A nanobody against proteic killer suppression protein

The surface this nanobody covers on proteic killer suppression protein, from Actinomycetes, is mostly helical, with loops at its edges. It mixes exposed charges with nonpolar side chains. All the structures and binding outcomes here come from computation, and none has been measured.

Target sequence: MIRSFSSKDTERIWHEQYVKRVDRMVQRATLRKLELIHAAKDVEDLRVPPVNRLERLVGDRRGRHSTRVNAQSRLCFVWREGGADNVELVDYH

Starting nanobody: QLQLVESGGGLVQAGGSMRLSCAASRNILAFEVGWHRQAPGKQRELVAKILLTTTDYADSVKGRFTISRDNTKNTVYLQMNSLKVEDTAVYYCAAYLAFRGKEYWGQGTQVTVSS

The predicted pose of the binder on its target:
Amino acid sequence: MIRSFSSKDTERIWHEQYVKRVDRMVQRATLRKLELIHAAKDVEDLRVPPVNRLERLVGDRRGRHSTRVNAQSRLCFVWREGGADNVELVDYH
Amino acid sequence: QLQLVESGGGLVQAGGSMRLSCAASRNILAFEVGWHRQAPGKQRELVAKILLTTTDYADSVKGRFTISRDNTKNTVYLQMNSLKVEDTAVYYCAAYLAFRGKEYWGQGTQVTVSS
């Protein structure tokens, strides 16, 4: 279950609102991944299928996970107590 | 818009096995996907459902039927073993995105179990 967002654009995508600066295909892929994160009851539910590329972040991002949206974008979030907090679409690379 | 297409039905002898497929037109990972069946003169009933890794079965099919998914093909399967004449029905695939109030149904596939 998604409990909070750390990005206004990500929250708008979740509510199916238009985000001008995000490519429409990226918005659609992001929405689909957000729906999956919301449906999950355990973070390990997101490890299947492998294309999700679920990763636990290290270093100063300890306690966070990310999952792939496309080649350049990921959703980052904190997983605790059966839910996702601080969900944010992040350009990677 | 989601489209679901069932396949794999047909005629099989009692005690036999059959595998149904439900192909989706897009990614359905966040959907609860279920198989329902309707026998002649009866109400449609839930047979099995899957959401992520969680499965649930009707008591009448537990131990004989297995629901599974292939995420690379956007396909959900129903493996039916030890088939009985009373399993004869039209089998429907349904997908639910409950937190958005969306429900989608396939056209159905006939399964006939002969004695």

Residues are numbered sequentially along each chain, without an antibody numbering scheme. In the binder's CDR1, R26 forms a salt bridge with target E35 while lying against the like-charged target R32. Binder A30 also touches E35, and binder L29 rests on target L36 and P49. From CDR2, L52 meets target A40 and D45. In CDR3, F99 lies against target W14, E35 and H38, while R100 hydrogen-bonds to the W14 backbone and forms salt bridges with target E16 and E35. Each trial mutates the running best, initially this design.

Trial 1 is L52->A, which according to the structural model decreases binding. The leucine reaches from CDR2 to target A40 and D45, and a lone methyl group probably leaves that patch uncovered. The variant cannot be placed reliably on the target, so the explanation rests on the old contacts.

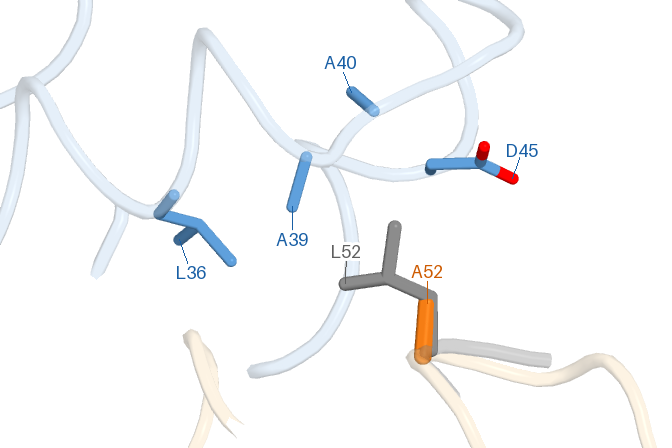
Binder L52->A laid onto the earlier design's pose, with the old side chain gray, the new one orange, and target L36, A39, A40 and D45 blue. Dashes in these pictures mark polar contacts in a single prediction; the text goes by what most predictions agree on, which may be fewer bonds.

In trial 2, introducing R26->Q + F99->T lowers the predicted affinity. Glutamine cannot keep the salt bridge to target E35, and threonine offers much less surface than the ring that covered target W14, E35 and H38. The new contacts are uncertain, and either mutation could be responsible.

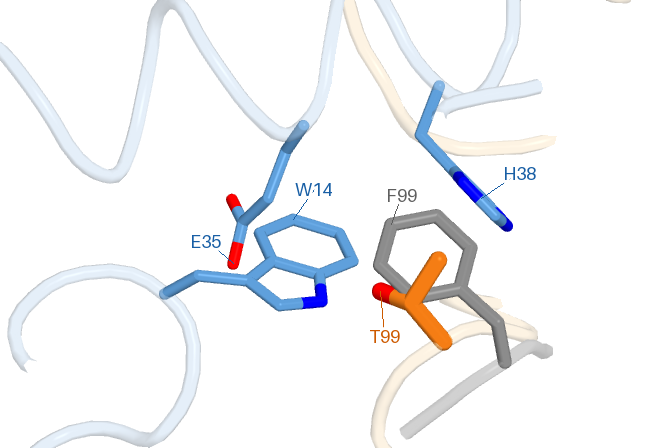
Binder F99->T with target W14, E35 and H38.

The trial 3 binder, with L97->V, is expected to bind less avidly than the running best. L97, in CDR3, only grazes target E35, and the variant has no well-defined placement, so the contacts do not explain the loss. A beta-branched residue may alter how the loop sits.

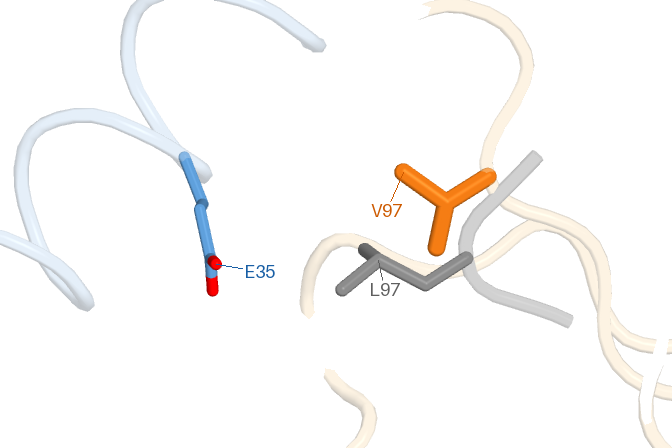
Binder L97->V with target E35.

Trial 4 combines T53->N + F99->L, and modelled binding decreases. T53, in CDR2, has no persistent target contact, so suspicion falls on the smaller leucine replacing the ring against target W14, E35 and H38. Without a dependable structure for the variant, though, an effect of asparagine on CDR2 remains possible.

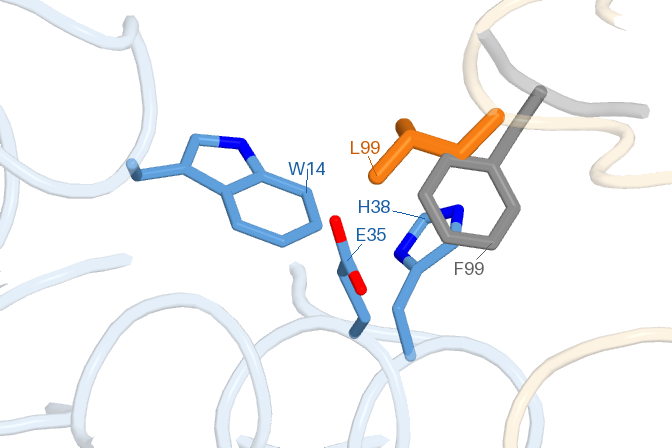
Binder F99->L beside target W14, E35 and H38.

Introducing R26->T + R100->K in trial 5 reduces the predicted affinity. Threonine gives up the CDR1 salt bridge to target E35. Lysine keeps the CDR3 charge, but its single amine is probably less able than a broad guanidinium to engage target E16, E35 and the W14 backbone together. The binding mode is unresolved, and the two effects cannot be separated.

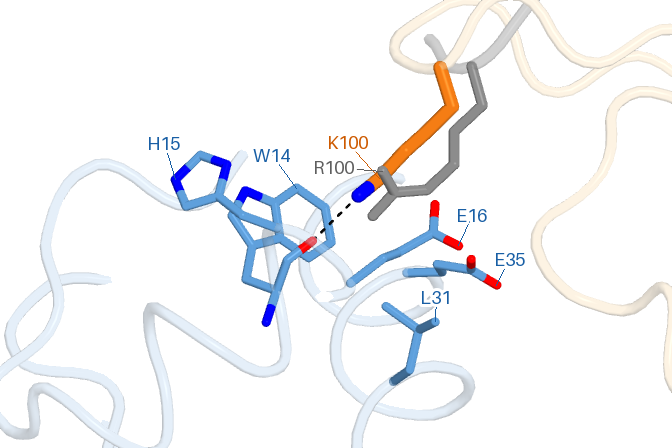
Binder R100->K with target W14, H15, E16, L31 and E35.

With R100->M, the trial 6 binder is expected to hold the target less tightly than the running best. No clear bound arrangement emerges. Methionine is long and flexible, but it can neither pair with target E16 and E35 nor donate a hydrogen bond to the W14 backbone, which suggests that arginine's polar tip matters here.

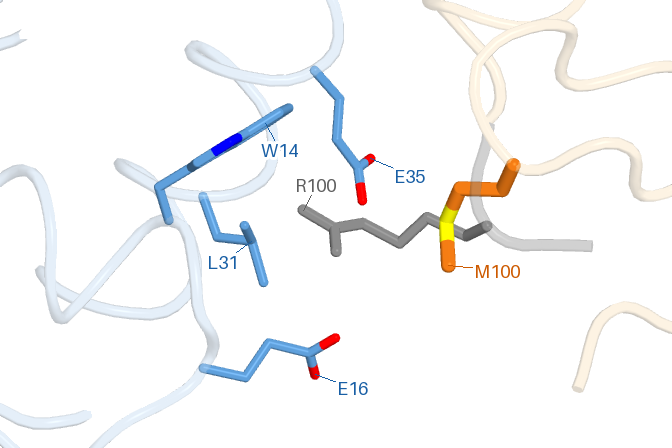
Binder R100->M with target W14, E16, L31 and E35.

Trial 7, R26->W, leaves modelled binding about the same. The tryptophan just brushes target R32, and the salt bridge to target E35 is gone. So is the positive charge next to R32, and the lost attraction and relieved repulsion may roughly cancel. The mutation is not carried forward.

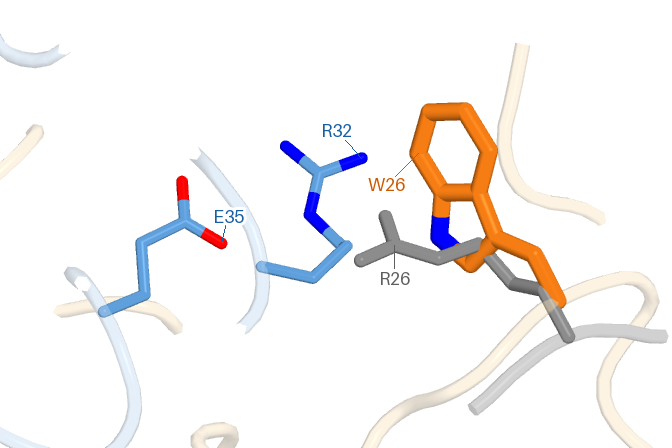
Binder R26->W with target R32 and E35.

In trial 8, introducing R100->L decreases the computed affinity. Leucine puts hydrocarbon where arginine met target E16, E35 and the W14 backbone. The variant's position on the target is uncertain, but as with methionine, the likely cost is leaving those polar groups without their partner.

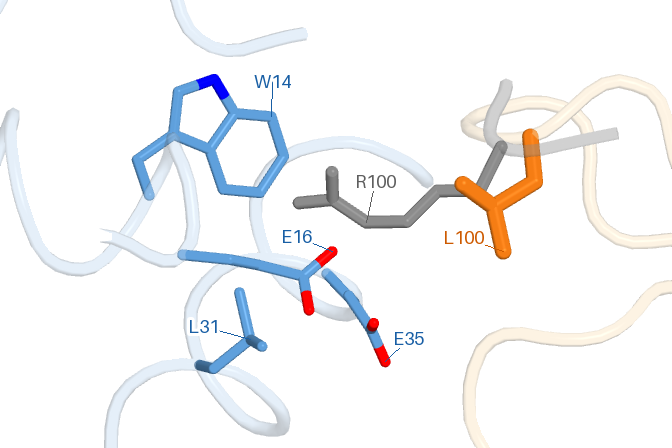
Binder R100->L beside target W14, E16, L31 and E35.

The trial 9 binder carries R26->K + A30->G and is predicted to bind less avidly than the running best. Lysine retains the charge near target R32 and E35, while glycine removes the methyl that touched E35 and may loosen CDR1. The model gives no trustworthy new contacts, and neither mutation is tested alone.

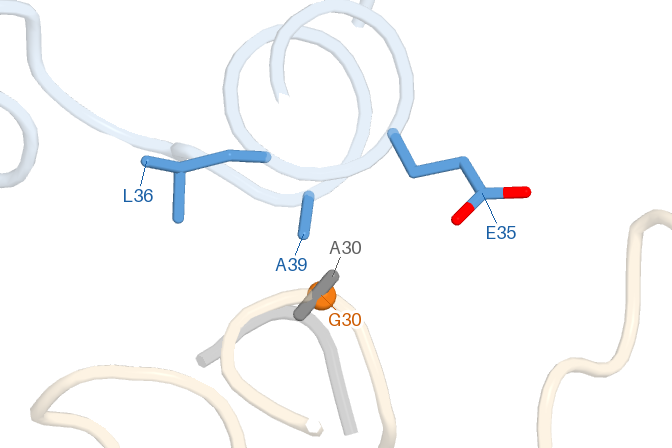
Binder A30->G with target E35, L36 and A39.

Trial 10, F99->Y + R100->W, weakens binding according to the model. Tyrosine adds a hydroxyl to the ring that lay on target W14, E35 and H38, and tryptophan replaces the charged partner of target E16 and E35 with a bulky neutral group. The earlier single mutations at position 100 suggest that this could suffice, but the complex is too uncertain to judge the tyrosine.

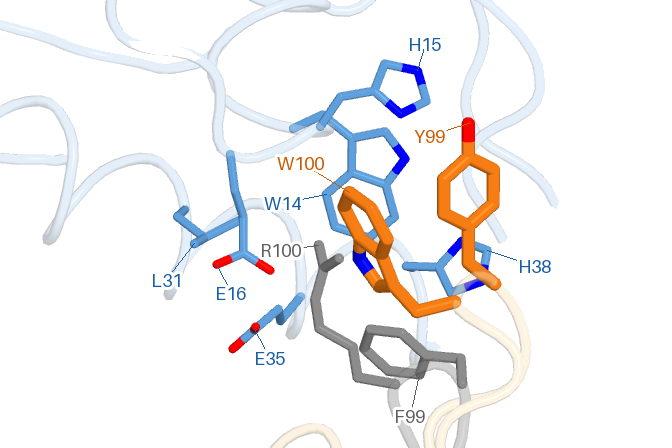
Binder F99->Y + R100->W with target W14, H15, E16, L31, E35 and H38.

Introducing A30->Y in trial 11 lowers the predicted affinity. Alanine already touches the target helix at E35, so there may be no room for a phenol ring. Crowding is only an inference, since the variant finds no convincing fit.

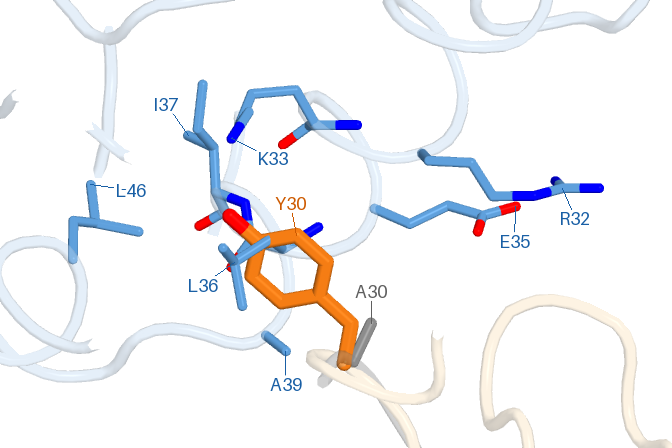
Binder A30->Y laid onto the earlier design's pose, among target residues including R32, E35, L36 and A39.

In trial 12, the binder with R26->K + A30->L is expected to bind more weakly than the running best. Its placement is again unclear. Leucine may be too large for alanine's spot against target E35, although the lysine near target R32 could contribute. Together, the glycine, tyrosine and leucine variants are consistent with a methyl being a good size here.

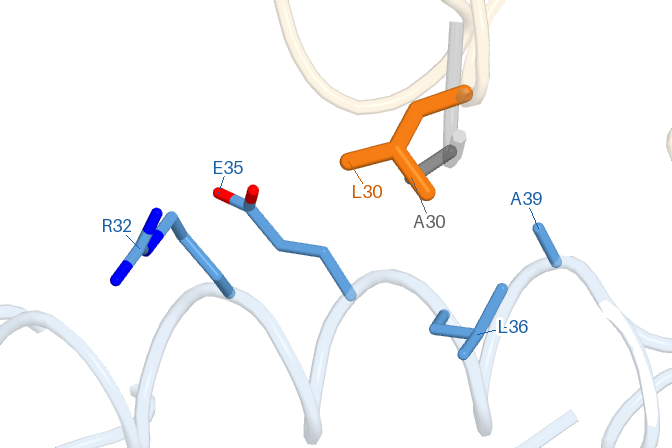
Binder A30->L with target R32, E35, L36 and A39.

Trial 13 is R26->D + L52->F, which increases binding in the structural model. F52 keeps leucine's contacts with target A40 and D45 and extends onto L36 and A39, and binder A30 now touches L36 too. The ring plausibly covers this nonpolar patch more fully. D26 makes no lasting contact in this model, giving up the salt bridge to target E35 but removing the positive charge beside target R32. Either mutation may contribute, and both enter the running best.

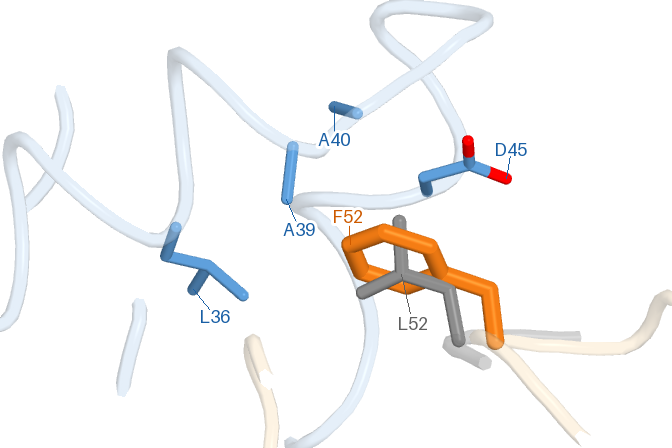
Binder L52->F with target L36, A39, A40 and D45.

In trial 14, introducing R100->K by itself decreases the predicted affinity. In the running best, R100 lies against target W14 and E16, bonds to the W14 backbone and pairs with E16 and E35. The lysine variant has no reliable bound geometry. Charge alone appears insufficient, probably because this site uses arginine's reach and multiple hydrogen-bond donors.

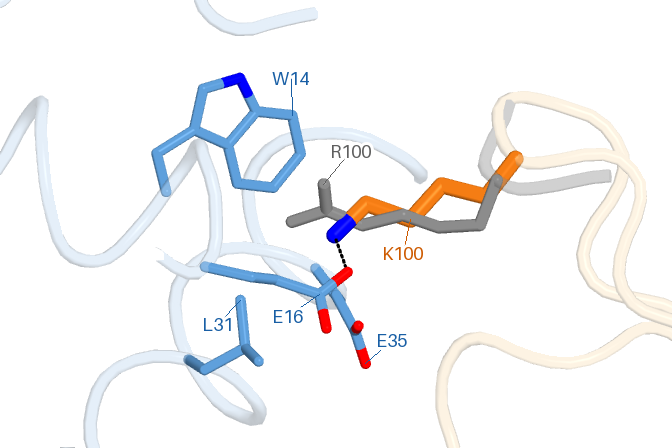
Binder R100->K beside target W14, E16, L31 and E35.

The trial 15 binder, with T54->H, is predicted to bind far more avidly than the running best. Threonine at this CDR2 position made no consistent contact, whereas histidine lies against target K41 and D45 and hydrogen-bonds to D45. The imidazole seems to suit this charged edge, providing both a flat face and a donor that reaches the carboxylate. H54 is carried forward.

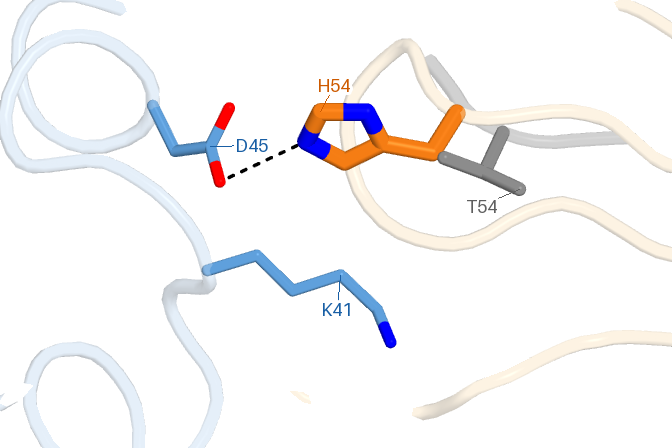
Binder T54->H with target K41 and D45.

Trial 16, F99->R, strengthens modelled binding. The phenylalanine rested on target W14, E35, H38 and A39. Arginine leaves the last two, lies along target W14, E16, L31 and E35, forms salt bridges with both glutamates and hydrogen-bonds to the W14 backbone. It thus takes over much of the role of binder R100, which loses its W14 contacts and its bridge to E35 but keeps the one to E16. Binder L97 also settles against E35. The acidic site may be better served by two arginines, or better reached from position 99. R99 joins the running best.

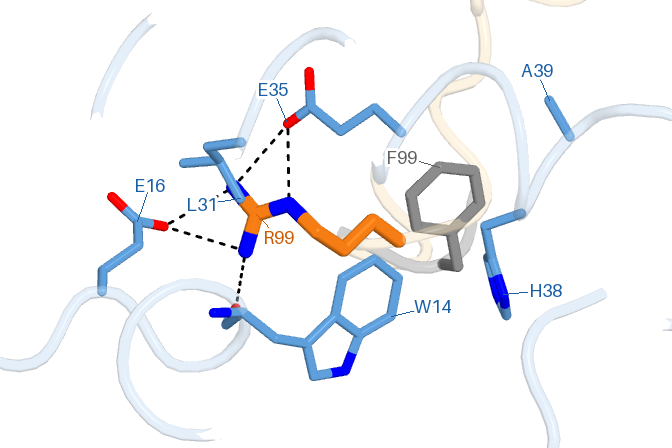
Binder F99->R with target W14, E16, L31, E35, H38 and A39.

Introducing F52->Y + R100->Q in trial 17 leaves the predicted affinity essentially unchanged. Tyrosine still covers target A39, A40 and D45, and exchanges packing against L36 for a hydrogen bond to its backbone. Glutamine loses the salt bridge to target E16 and finds no stable partner. R100 may matter less with R99 present, or a gain and a loss may offset each other. Neither mutation is kept.

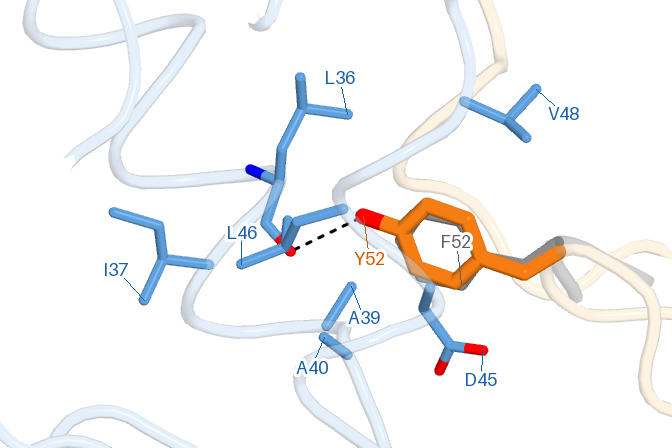
Binder F52->Y among target residues including L36, A39, A40 and D45.

The best design overall is that of trial 16, carrying R26->D + L52->F + T54->H + F99->R. It is predicted to bind far better than the start, and its interface is modelled with confidence.

Final nanobody: QLQLVESGGGLVQAGGSMRLSCAASDNILAFEVGWHRQAPGKQRELVAKILFTHTDYADSVKGRFTISRDNTKNTVYLQMNSLKVEDTAVYYCAAYLARRGKEYWGQGTQVTVSS

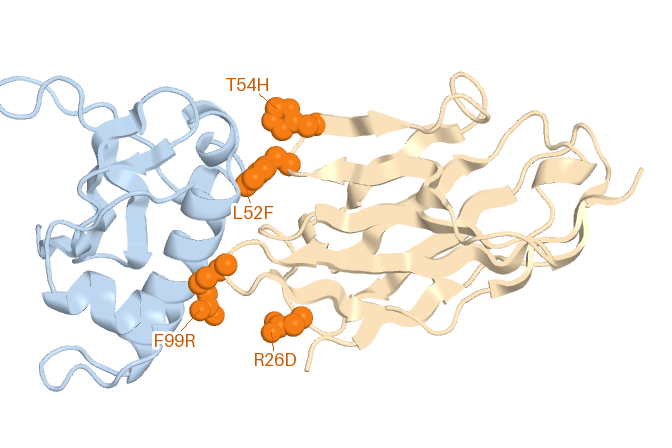
The whole final complex, with the target pale blue, the binder pale orange and the side chains that differ from the start as orange spheres.

The predictions favor a binder that holds two patches. At the acidic site formed by target E16, E35 and the W14 backbone, they favor a CDR3 arginine that engages all three, supplied here by R99, with R100 adding a bridge to E16 and L97 resting on E35. At target L36, A39, A40 and D45, they favor a large side chain at binder position 52, phenylalanine or possibly tyrosine, with histidine at 54 lying against target K41 and hydrogen-bonding to D45.

In CDR1, alanine is the preferred residue among those tried at position 30, while position 26 is more permissive; in the final model, D26 forms a salt bridge with target R32. Binder L29 and L51 touch target P49 and K41 respectively, but their importance is untested. The predictions argue against bulk at binder position 30, alanine at 52, valine at 97, and any change that leaves the acidic site without a CDR3 arginine, even when lysine preserves the charge.